# Designing a minibinder against a DUF3127 protein

The target, a DUF3127 domain-containing protein from the Bacteroidota/Chlorobiota group, is represented by this sequence: MANAFDITGTIQAIMDTTQVTDTFKKREFVLEIADGNYPQSIKFQVTQDRTALLDNYKLGNQVKVTFNLKGRQFQRKDGTVDYWLNLECWRIESVQAGGPDTGTTDYSQIQPAVAGNISDDLEDLPF

The starting binder is a 63-residue miniprotein: SPKEEAAEYLVYYYMVELGSPRAVYRRLREKEGFSPRLIARAFRNVAPDYADEVEELAEEDEQ

Structure prediction before any mutation:
């Protein structure tokens, strides 16, 4: 099992794509994740072609994201140790695709313009 | 500057992904065309424990 994880949350923010260089781009987005009485706002990143994954979603969509926990120790100039952390997302799936039930569907409204691009796949899983 | 900020971000990003200052240096030279001195300065600013090795690589490239 790779260090891949998934979590469901509600999209709280989608940042614009940043073209870091002519050949590298990234995009950040924030999920609100339920945690009892204290929801958490967690920022994730996608890079390169995966920046387009967010084109299919908007604020308020409930999604499952699949991501890696990535990090590395480094030493600052003053000699103290610190740690980098990156939540690298590589798959996003709508949770509400086809919600039938008591209506809800996306909470009252499933709009294909948002969820109609439930894609298959990010078939890049290492297993 | 924007170019320095980009280099600093990519040093962070690729050090996390590749784990090797030599591999990061090569990736930035080959994929981004950054100069040896820009890469070395970015390392000094964001990952100084690797900067000496990268400065040696940069000096070798400039010979």
């Amino acid at each position: 099992m790779a260090n891949a994880f998934d979590i469901t949350g509600t999209i709280q923010a989608i940042m614009d794509t940043t073209q870091v260089t002519d050949t590298f781009k990234k995009r950040e987005f924030v999920l609100e994740i339920a945690d009892g009485n204290y929801p958490q706002s967690i920022k994730f990143q996608v890079t390169q072609d995966r920046t387009a994954l967010l084109d299919n979603y908007k604020l308020g969509n409930q999604v499952k994201v699949t991501f890696n926990l990535k990090g590395r120790q480094f030493q600052r100039k003053d000699g103290t140790v610190d740690y980098w952390l990156n939540l690298e997302c590589w798959r996003i799936e709508s949770v509400q695709a086809g919600g039938p039930d008591t209506g809800t569907t996306d909470y009252s409204q499933i709009q294909p313009a948002v969820a109609g691009n439930i894609s298959d796949d990010l078939e890049d899983l290492p297993f | 500057s924007p170019k320095e900020e980009a280099a600093e971000y990519l040093v962070y990003y690729y050090m996390v992904e590749l784990g090797s200052p030599r591999a990061v240096y090569r990736r930035l030279r080959e994929k981004e065309g950054f100069s040896p001195r820009l890469i070395a300065r970015a390392f000094r600013n964001v990952a100084p424990d690797y900067a000496d090795e990268v400065e040696e690589l940069a000096e070798e490239d400039e010979q």

The site lies mostly on target strands. Binder helix 1 rests on target Val20, Phe24, Lys70 and Trp84, helix 2 reaches target Thr21 and Thr23, and the loop after helix 3 meets target Phe74 and Gln75. All structures and outcomes come from a prediction model, with no binding measured. Each mutant is compared with the parent, the best design so far.

## 1. Y14F/V16A/E17Q/V46A

Binder Tyr14 rests on target Phe24, and Val16 on target Lys70, Gly71 and Trp84. Binder Glu17 forms a salt bridge with target Lys70, while Val46 grazes target Phe74 and Trp84. This mutant is predicted to bind much less tightly than the parent.

The pose shifts. Binder Phe14 keeps its contact and Ala46 makes a backbone hydrogen bond to target Arg72, but Ala16 and Gln17 only brush the target. Losing packing and a charge pair together may explain the decline.

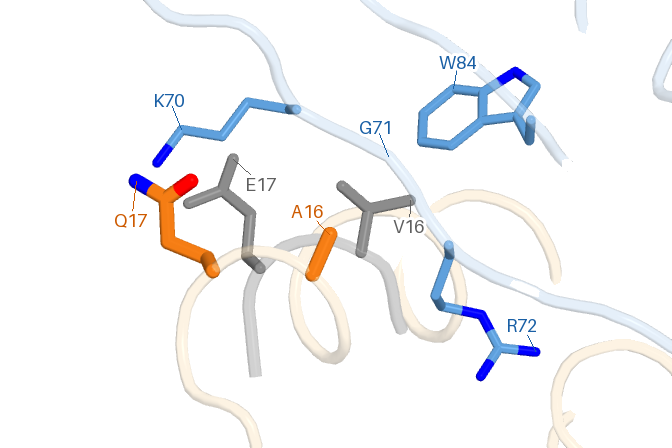
V16A and E17Q near target Lys70, Gly71, Arg72 and Trp84, with old side chains gray, new ones orange and target residues blue. These views use one predicted model apiece and draw its polar contacts as dashes; a bond that most other predictions lack is treated as absent in the text.

## 2. V16A/E17K/E32K/D49S

Binder Val16 and Glu17 both meet target Lys70. Binder Glu32 hydrogen-bonds to target Thr21 and Thr23, and Asp49 to the backbone of target Gln75. The binder with these replacements is predicted to underperform the parent badly.

No reliable pose emerges. Placing a lysine opposite target Lys70 could turn attraction into repulsion, though any of the replacements may contribute.

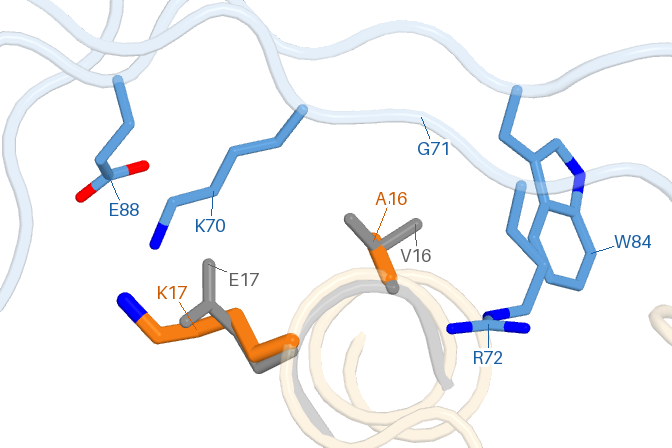
V16A and E17K, laid onto the parent's pose, near target Lys70, Gly71, Arg72, Trp84 and Glu88.

## 3. D49F

Binder Asp49 lies against target Phe74 and Gln75 and hydrogen-bonds to the latter's backbone. Introducing D49F is expected to lower binding.

Binder Phe49 touches only target Gln75. In this loop arrangement, the ring apparently gains too little packing to repay the lost hydrogen bond.

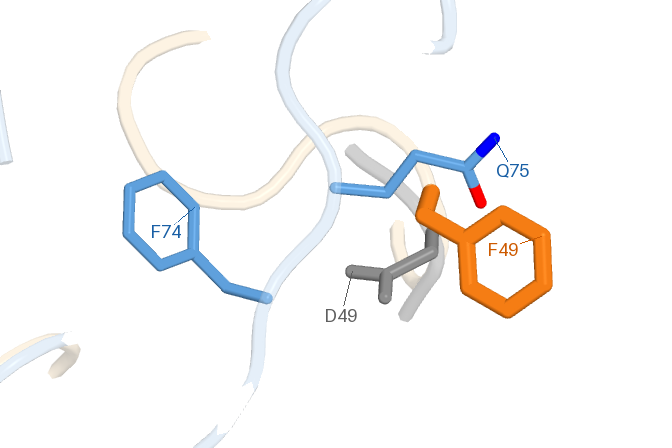
D49F beside target Phe74 and Gln75.

## 4. Y13E/V16P/P48Y/Y50E

Binder Tyr13 covers target Phe24 and Thr47, and Val16 sits against target Lys70, Gly71 and Trp84. In the binder's loop, Pro48 touches target Gln75, and Tyr50 skims target Arg72 and Gln73. Relative to the parent, this mutant is a much poorer binder in the model.

Its placement is uncertain. Proline lacks the amide hydrogen a helix needs, and glutamate is a poor substitute for an aromatic ring against target Phe24, so both are plausible causes.

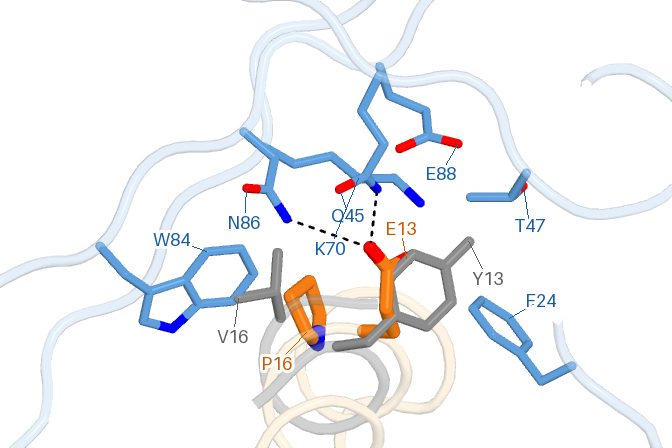
Y13E and V16P among target Phe24, Gln45, Thr47, Lys70, Trp84, Asn86 and Glu88.

## 5. A47N

Binder Ala47, in the loop after helix 3, nestles against target Trp84. The prediction for A47N is a large loss in affinity.

Binder Asn47 finds no lasting contact with the target. With its present neighbors, the larger, polar side chain probably cannot use the space that suits a methyl group.

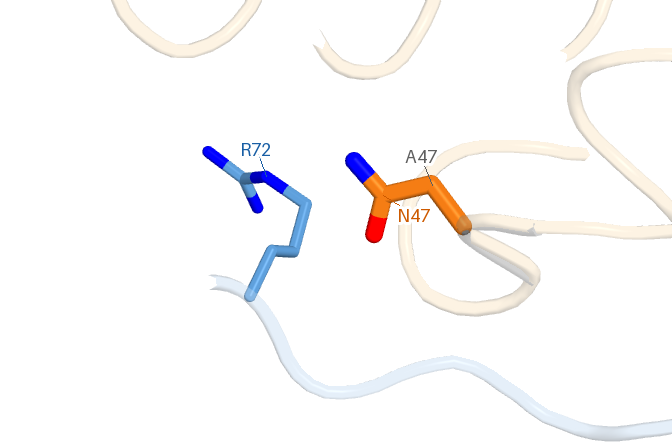
A47N near target Arg72, with the parent laid onto the mutant's pose.

## 6. P48G/D49F

Binder Pro48 and Asp49 both lean on target Gln75, with Asp49 also bonding to its backbone and touching target Phe74. The double mutant is predicted to bind less tightly than the parent.

Binder Gly48 scarcely reaches target Gln75, and Phe49 again rests on that residue alone. Added flexibility does not seem enough to make the ring useful.

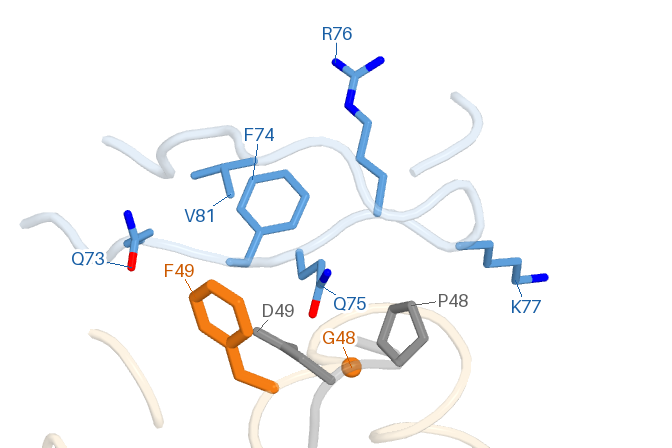
P48G and D49F near target Gln73, Phe74, Gln75, Arg76, Lys77 and Val81.

## 7. Y12A/M15L/F34A/A47E

Binder Tyr12, Met15 and Ala47 gather around target Trp84. Binder Met15 also contacts target Arg72, and Phe34 covers target Thr21. The binder carrying these replacements is predicted to fall far below the parent.

The model cannot place it with confidence. Removing two rings and bringing a charge toward target Trp84 probably erodes the nonpolar interface.

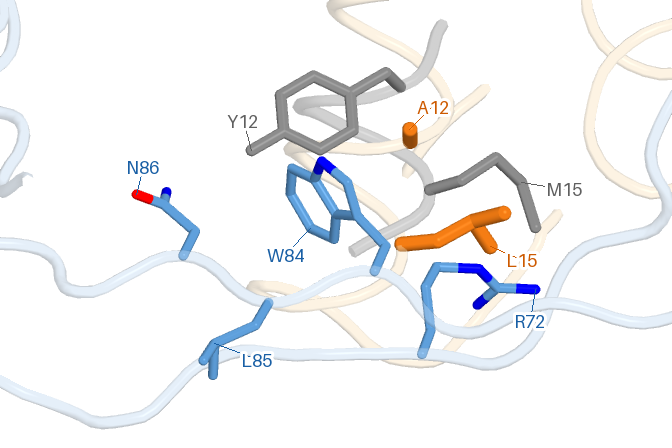
Y12A and M15L near target Arg72, Trp84, Leu85 and Asn86.

## 8. P48G

Binder Pro48 presses against target Gln75. Introducing P48G is expected to raise binding, and this mutant becomes the parent.

Binder Gly48 forms a backbone-to-backbone hydrogen bond with target Gln75. Glycine has an amide hydrogen and conformational freedom that proline lacks, which may let the loop settle against the strand while Asp49 remains beside it. Binder Met15 and Ala47 now reach target Phe74, and Tyr13 hydrogen-bonds to target Glu88, although Met15 loses its backbone bond to target Arg72.

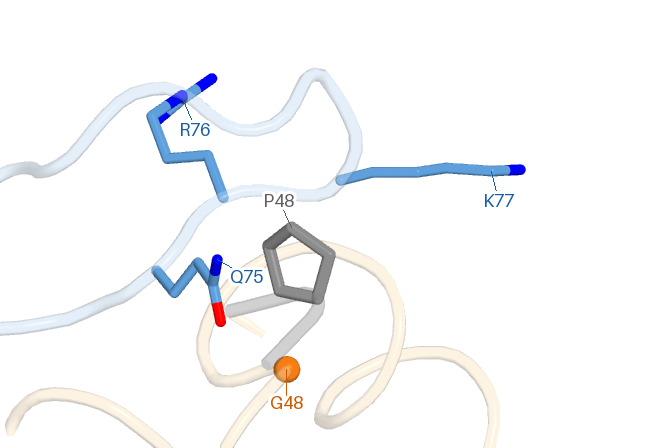
P48G beside target Gln75, Arg76 and Lys77.

## 9. Y12H/V16A/A47N/D49F

Binder Tyr12 and Val16 both contact target Phe74 and Trp84, and Tyr12 hydrogen-bonds to target Asp82. Binder Ala47 touches target Phe74 and pairs with the Gln75 backbone, which lies beside a loosely engaged binder Asp49. Relative to the parent, this mutant is a better predicted binder, and all four replacements are carried forward.

Binder His12 keeps both aromatic partners, Ala16 fits against target Gly71 and Trp84, and Asn47 rests on target Phe74. Binder Phe49 spreads across target Gln73, Phe74 and Gln75, while Asn45 gains a hydrogen bond to target Lys77.

A47N and D49F each fare poorly alone in the starting design, so context matters. Smaller residues at binder positions 12 and 16 may let the loop seat differently, but no single replacement can be credited.

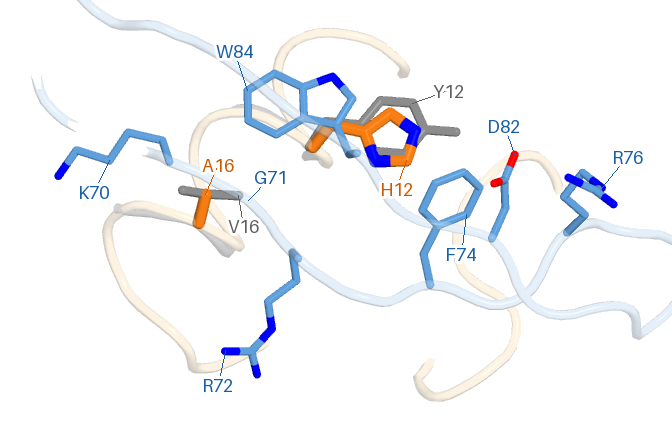
Y12H and V16A among target Lys70, Gly71, Arg72, Phe74, Arg76, Asp82 and Trp84.

## 10. H12F/A16D/E17L/F49E

Binder His12 and Ala16 flank target Trp84, Glu17 pairs with target Lys70, and Phe49 covers target Gln73 to Gln75. The computed result is a steep drop in affinity.

No dependable pose is found. Likely liabilities include burying binder Asp16 against target Trp84, breaking the salt bridge and removing the loop's phenyl ring.

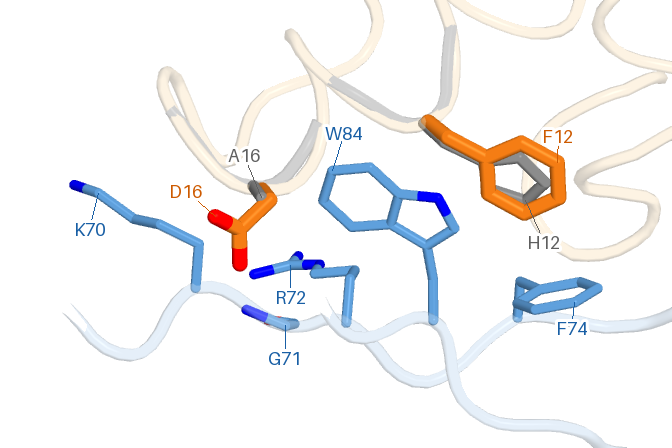
H12F and A16D, laid onto the parent's pose, near target Lys70, Gly71, Arg72, Phe74 and Trp84.

## 11. Y9F/L10I/E32K/G48A

Binder Tyr9 and Leu10 cover target Val20 and Phe24, with Tyr9 also hydrogen-bonding to target Gln45. Binder Glu32 bonds to target Thr21 and Thr23, and Gly48 to the target Gln75 backbone. This mutant is expected to bind far more weakly than the parent.

Binder Phe9 and Ile10 preserve the packing, and Ala48 keeps the backbone bond. However, Phe9 has no hydroxyl for target Gln45, and binder Lys32 leaves the threonines for target Asp22. These polar losses may matter, as may the separation of binder Ala16 from target Trp84.

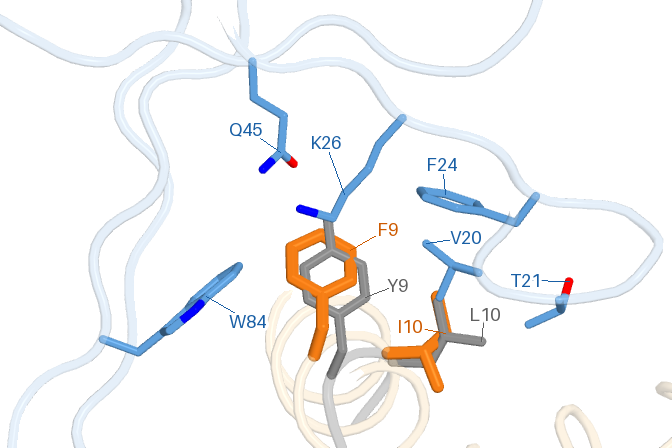
Y9F and L10I near target Val20, Thr21, Phe24, Lys26, Gln45 and Trp84.

## 12. A16L/E32Q

Binder Ala16 sits against target Gly71 and Trp84, and Glu32 bonds to target Thr21 and Thr23. The binder with A16L/E32Q is predicted to trail the parent by a wide margin.

Binder Gln32 retains those bonds. Leu16 extends to target Lys70, Arg72 and Asn86, but binder Tyr13 loses target Trp84 and Glu88. The bulkier leucine may displace its neighbor, although the lost charge at binder position 32 could also contribute.

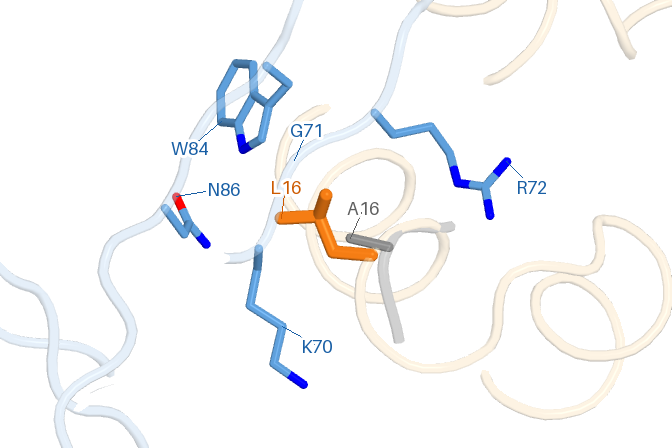
A16L among target Lys70, Gly71, Arg72, Trp84 and Asn86.

## 13. G19Q/E32K/R44D/V46Q

Binder Gly19 makes a backbone hydrogen bond to target Arg72, and Glu32 engages target Thr21 and Thr23. Binder Arg44 skirts target Lys77, as Val46 does target Phe74 and Gln75. Introducing these replacements is expected to lower binding sharply.

Binder Gln19 loses contact, Lys32 holds only target Thr23, and Asp44 remains peripheral. Binder Gln46 bonds to target Arg72 and touches Phe74, which binder Asn47 leaves. The new contacts apparently fail to offset the losses.

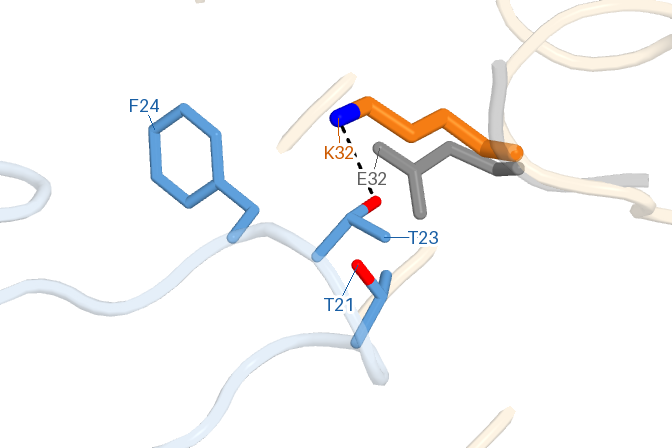
E32K near target Thr21, Thr23 and Phe24.

## 14. R41E/V46A

In binder helix 3, Arg41 has no persistent target contact, and Val46 only grazes target Phe74 and Gln75. Relative to the parent, R41E/V46A gives a better binder in the model, and both replacements are retained.

Neither new side chain adds a contact, but binder Asn47 gains a hydrogen bond to the target Gln75 backbone. Alanine may give the loop room, or glutamate may suit the positive charge of target Lys77. The contacts do not settle the cause.

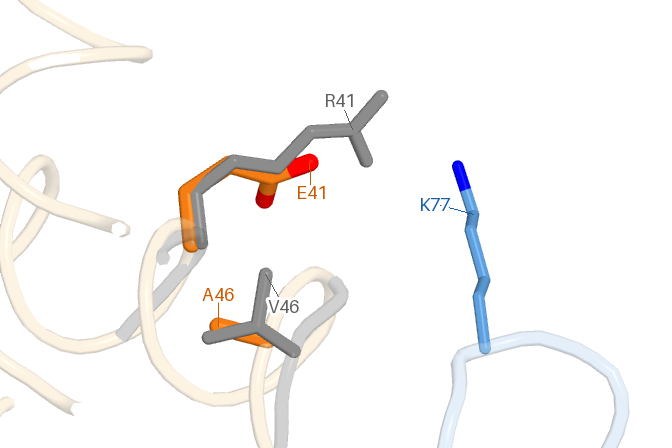
R41E and V46A shown with target Lys77.

## 15. Y9S/K31D

Binder Tyr9 spans target Val20, Phe24 and Lys26 and bonds to target Gln45, whereas binder Lys31 just brushes target Thr23. The prediction for Y9S/K31D is a loss in affinity.

Binder Asp31 stays marginal, and Ser9 keeps only a faint contact with target Lys26. Serine has a hydroxyl but lacks tyrosine's reach and surface, making it the likelier cause.

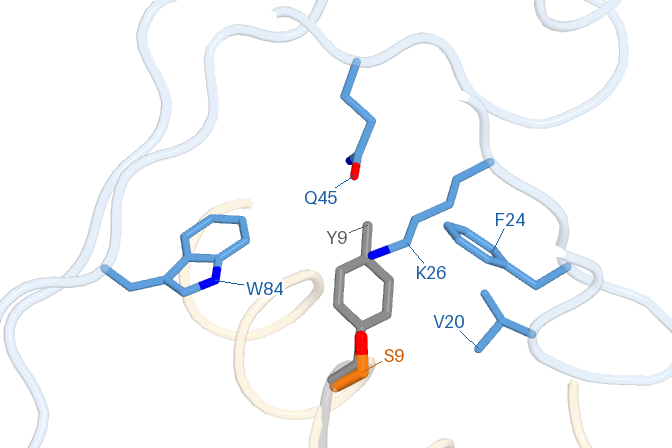
Y9S near target Val20, Phe24, Lys26, Gln45 and Trp84.

## 16. Y9Q/H12W

Binder Tyr9 covers the patch around target Phe24, and His12 lies against target Phe74 and Trp84. This mutant is predicted to bind much less tightly than the parent.

Binder Gln9 hydrogen-bonds to target Lys26 but gives up the packing and the link to target Gln45. Binder Trp12 finds no new partners. Loss of the tyrosine probably hurts, and the larger ring may add crowding.

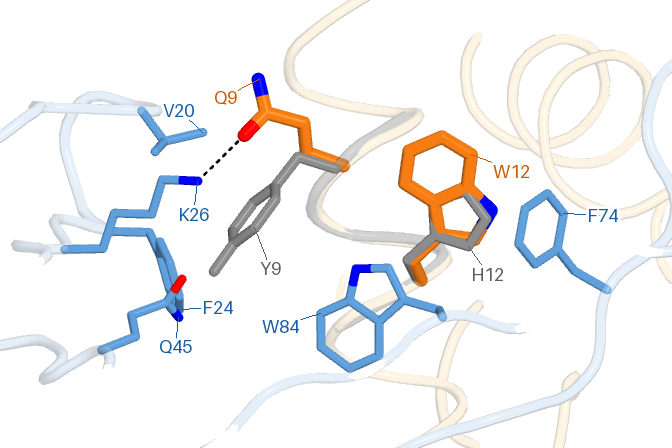
Y9Q and H12W among target Val20, Phe24, Lys26, Gln45, Phe74 and Trp84.

## 17. E17K/N45F

Binder Glu17 pairs with target Lys70 but also lies near the like-charged target Glu88. Binder Asn45 hydrogen-bonds to target Lys77. The binder with E17K/N45F is predicted to underperform the parent greatly.

Binder Lys17 switches its salt bridge to target Glu88, and Phe45 merely rests against target Lys77. Binder Asn47 loses its bond to target Gln75. The new charge pair seems insufficient to replace the original polar network.

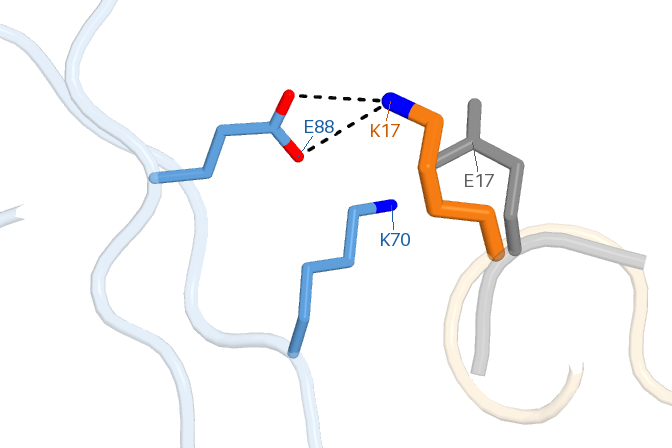
E17K near target Lys70 and Glu88.

## The resulting design

Mutant 14 is the best overall, with a confidently modelled interface and far better predicted binding than the start. It carries Y12H/V16A/R41E/V46A/A47N/P48G/D49F.

Its sequence is: SPKEEAAEYLVHYYMAELGSPRAVYRRLREKEGFSPRLIAEAFRNANGFYADEVEELAEEDEQ

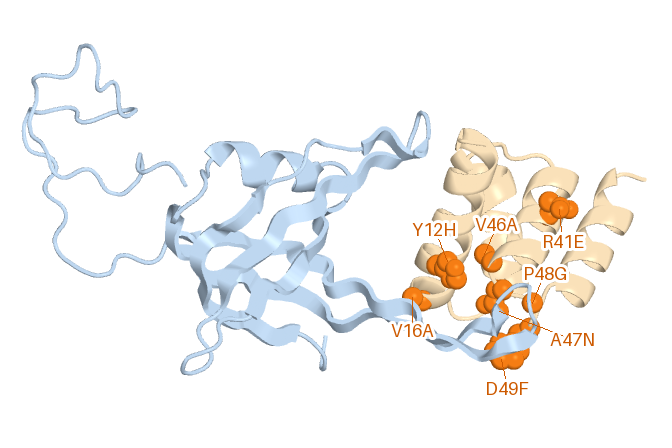
The final complex, with the target pale blue, the binder pale orange and side chains that differ from the start as orange spheres.

## What the target asks of a binder

The predictions favor an aromatic and nonpolar face on binder helix 1. Tyr9, Leu10 and Tyr13 cover the patch around target Val20 and Phe24, with the tyrosines bonding to target Gln45 and Glu88. Around target Trp84, a compact ring at binder position 12 and a small side chain at 16 work together.

At the edges, the favored designs keep binder Glu17 opposite target Lys70, Gly19 by target Arg72, Glu32 by target Thr21 and Thr23, and Asn45 by target Lys77. These preferences are tentative, because none of these positions is varied alone.

Along target Gln73 to Gln75, the clearest preference is for binder Gly48 and its backbone hydrogen bond. Binder Asn47 and Phe49 are favored only alongside the accompanying changes in helix 1, and Glu41 and Ala46 help as a pair.

The predictions argue against removing the binder's helix 1 rings, putting bulk, charge or proline at position 16, or giving up the acidic residues at 17 and 32. They also show that a replacement's value depends on its neighbors, and that a new contact may cost more than it adds.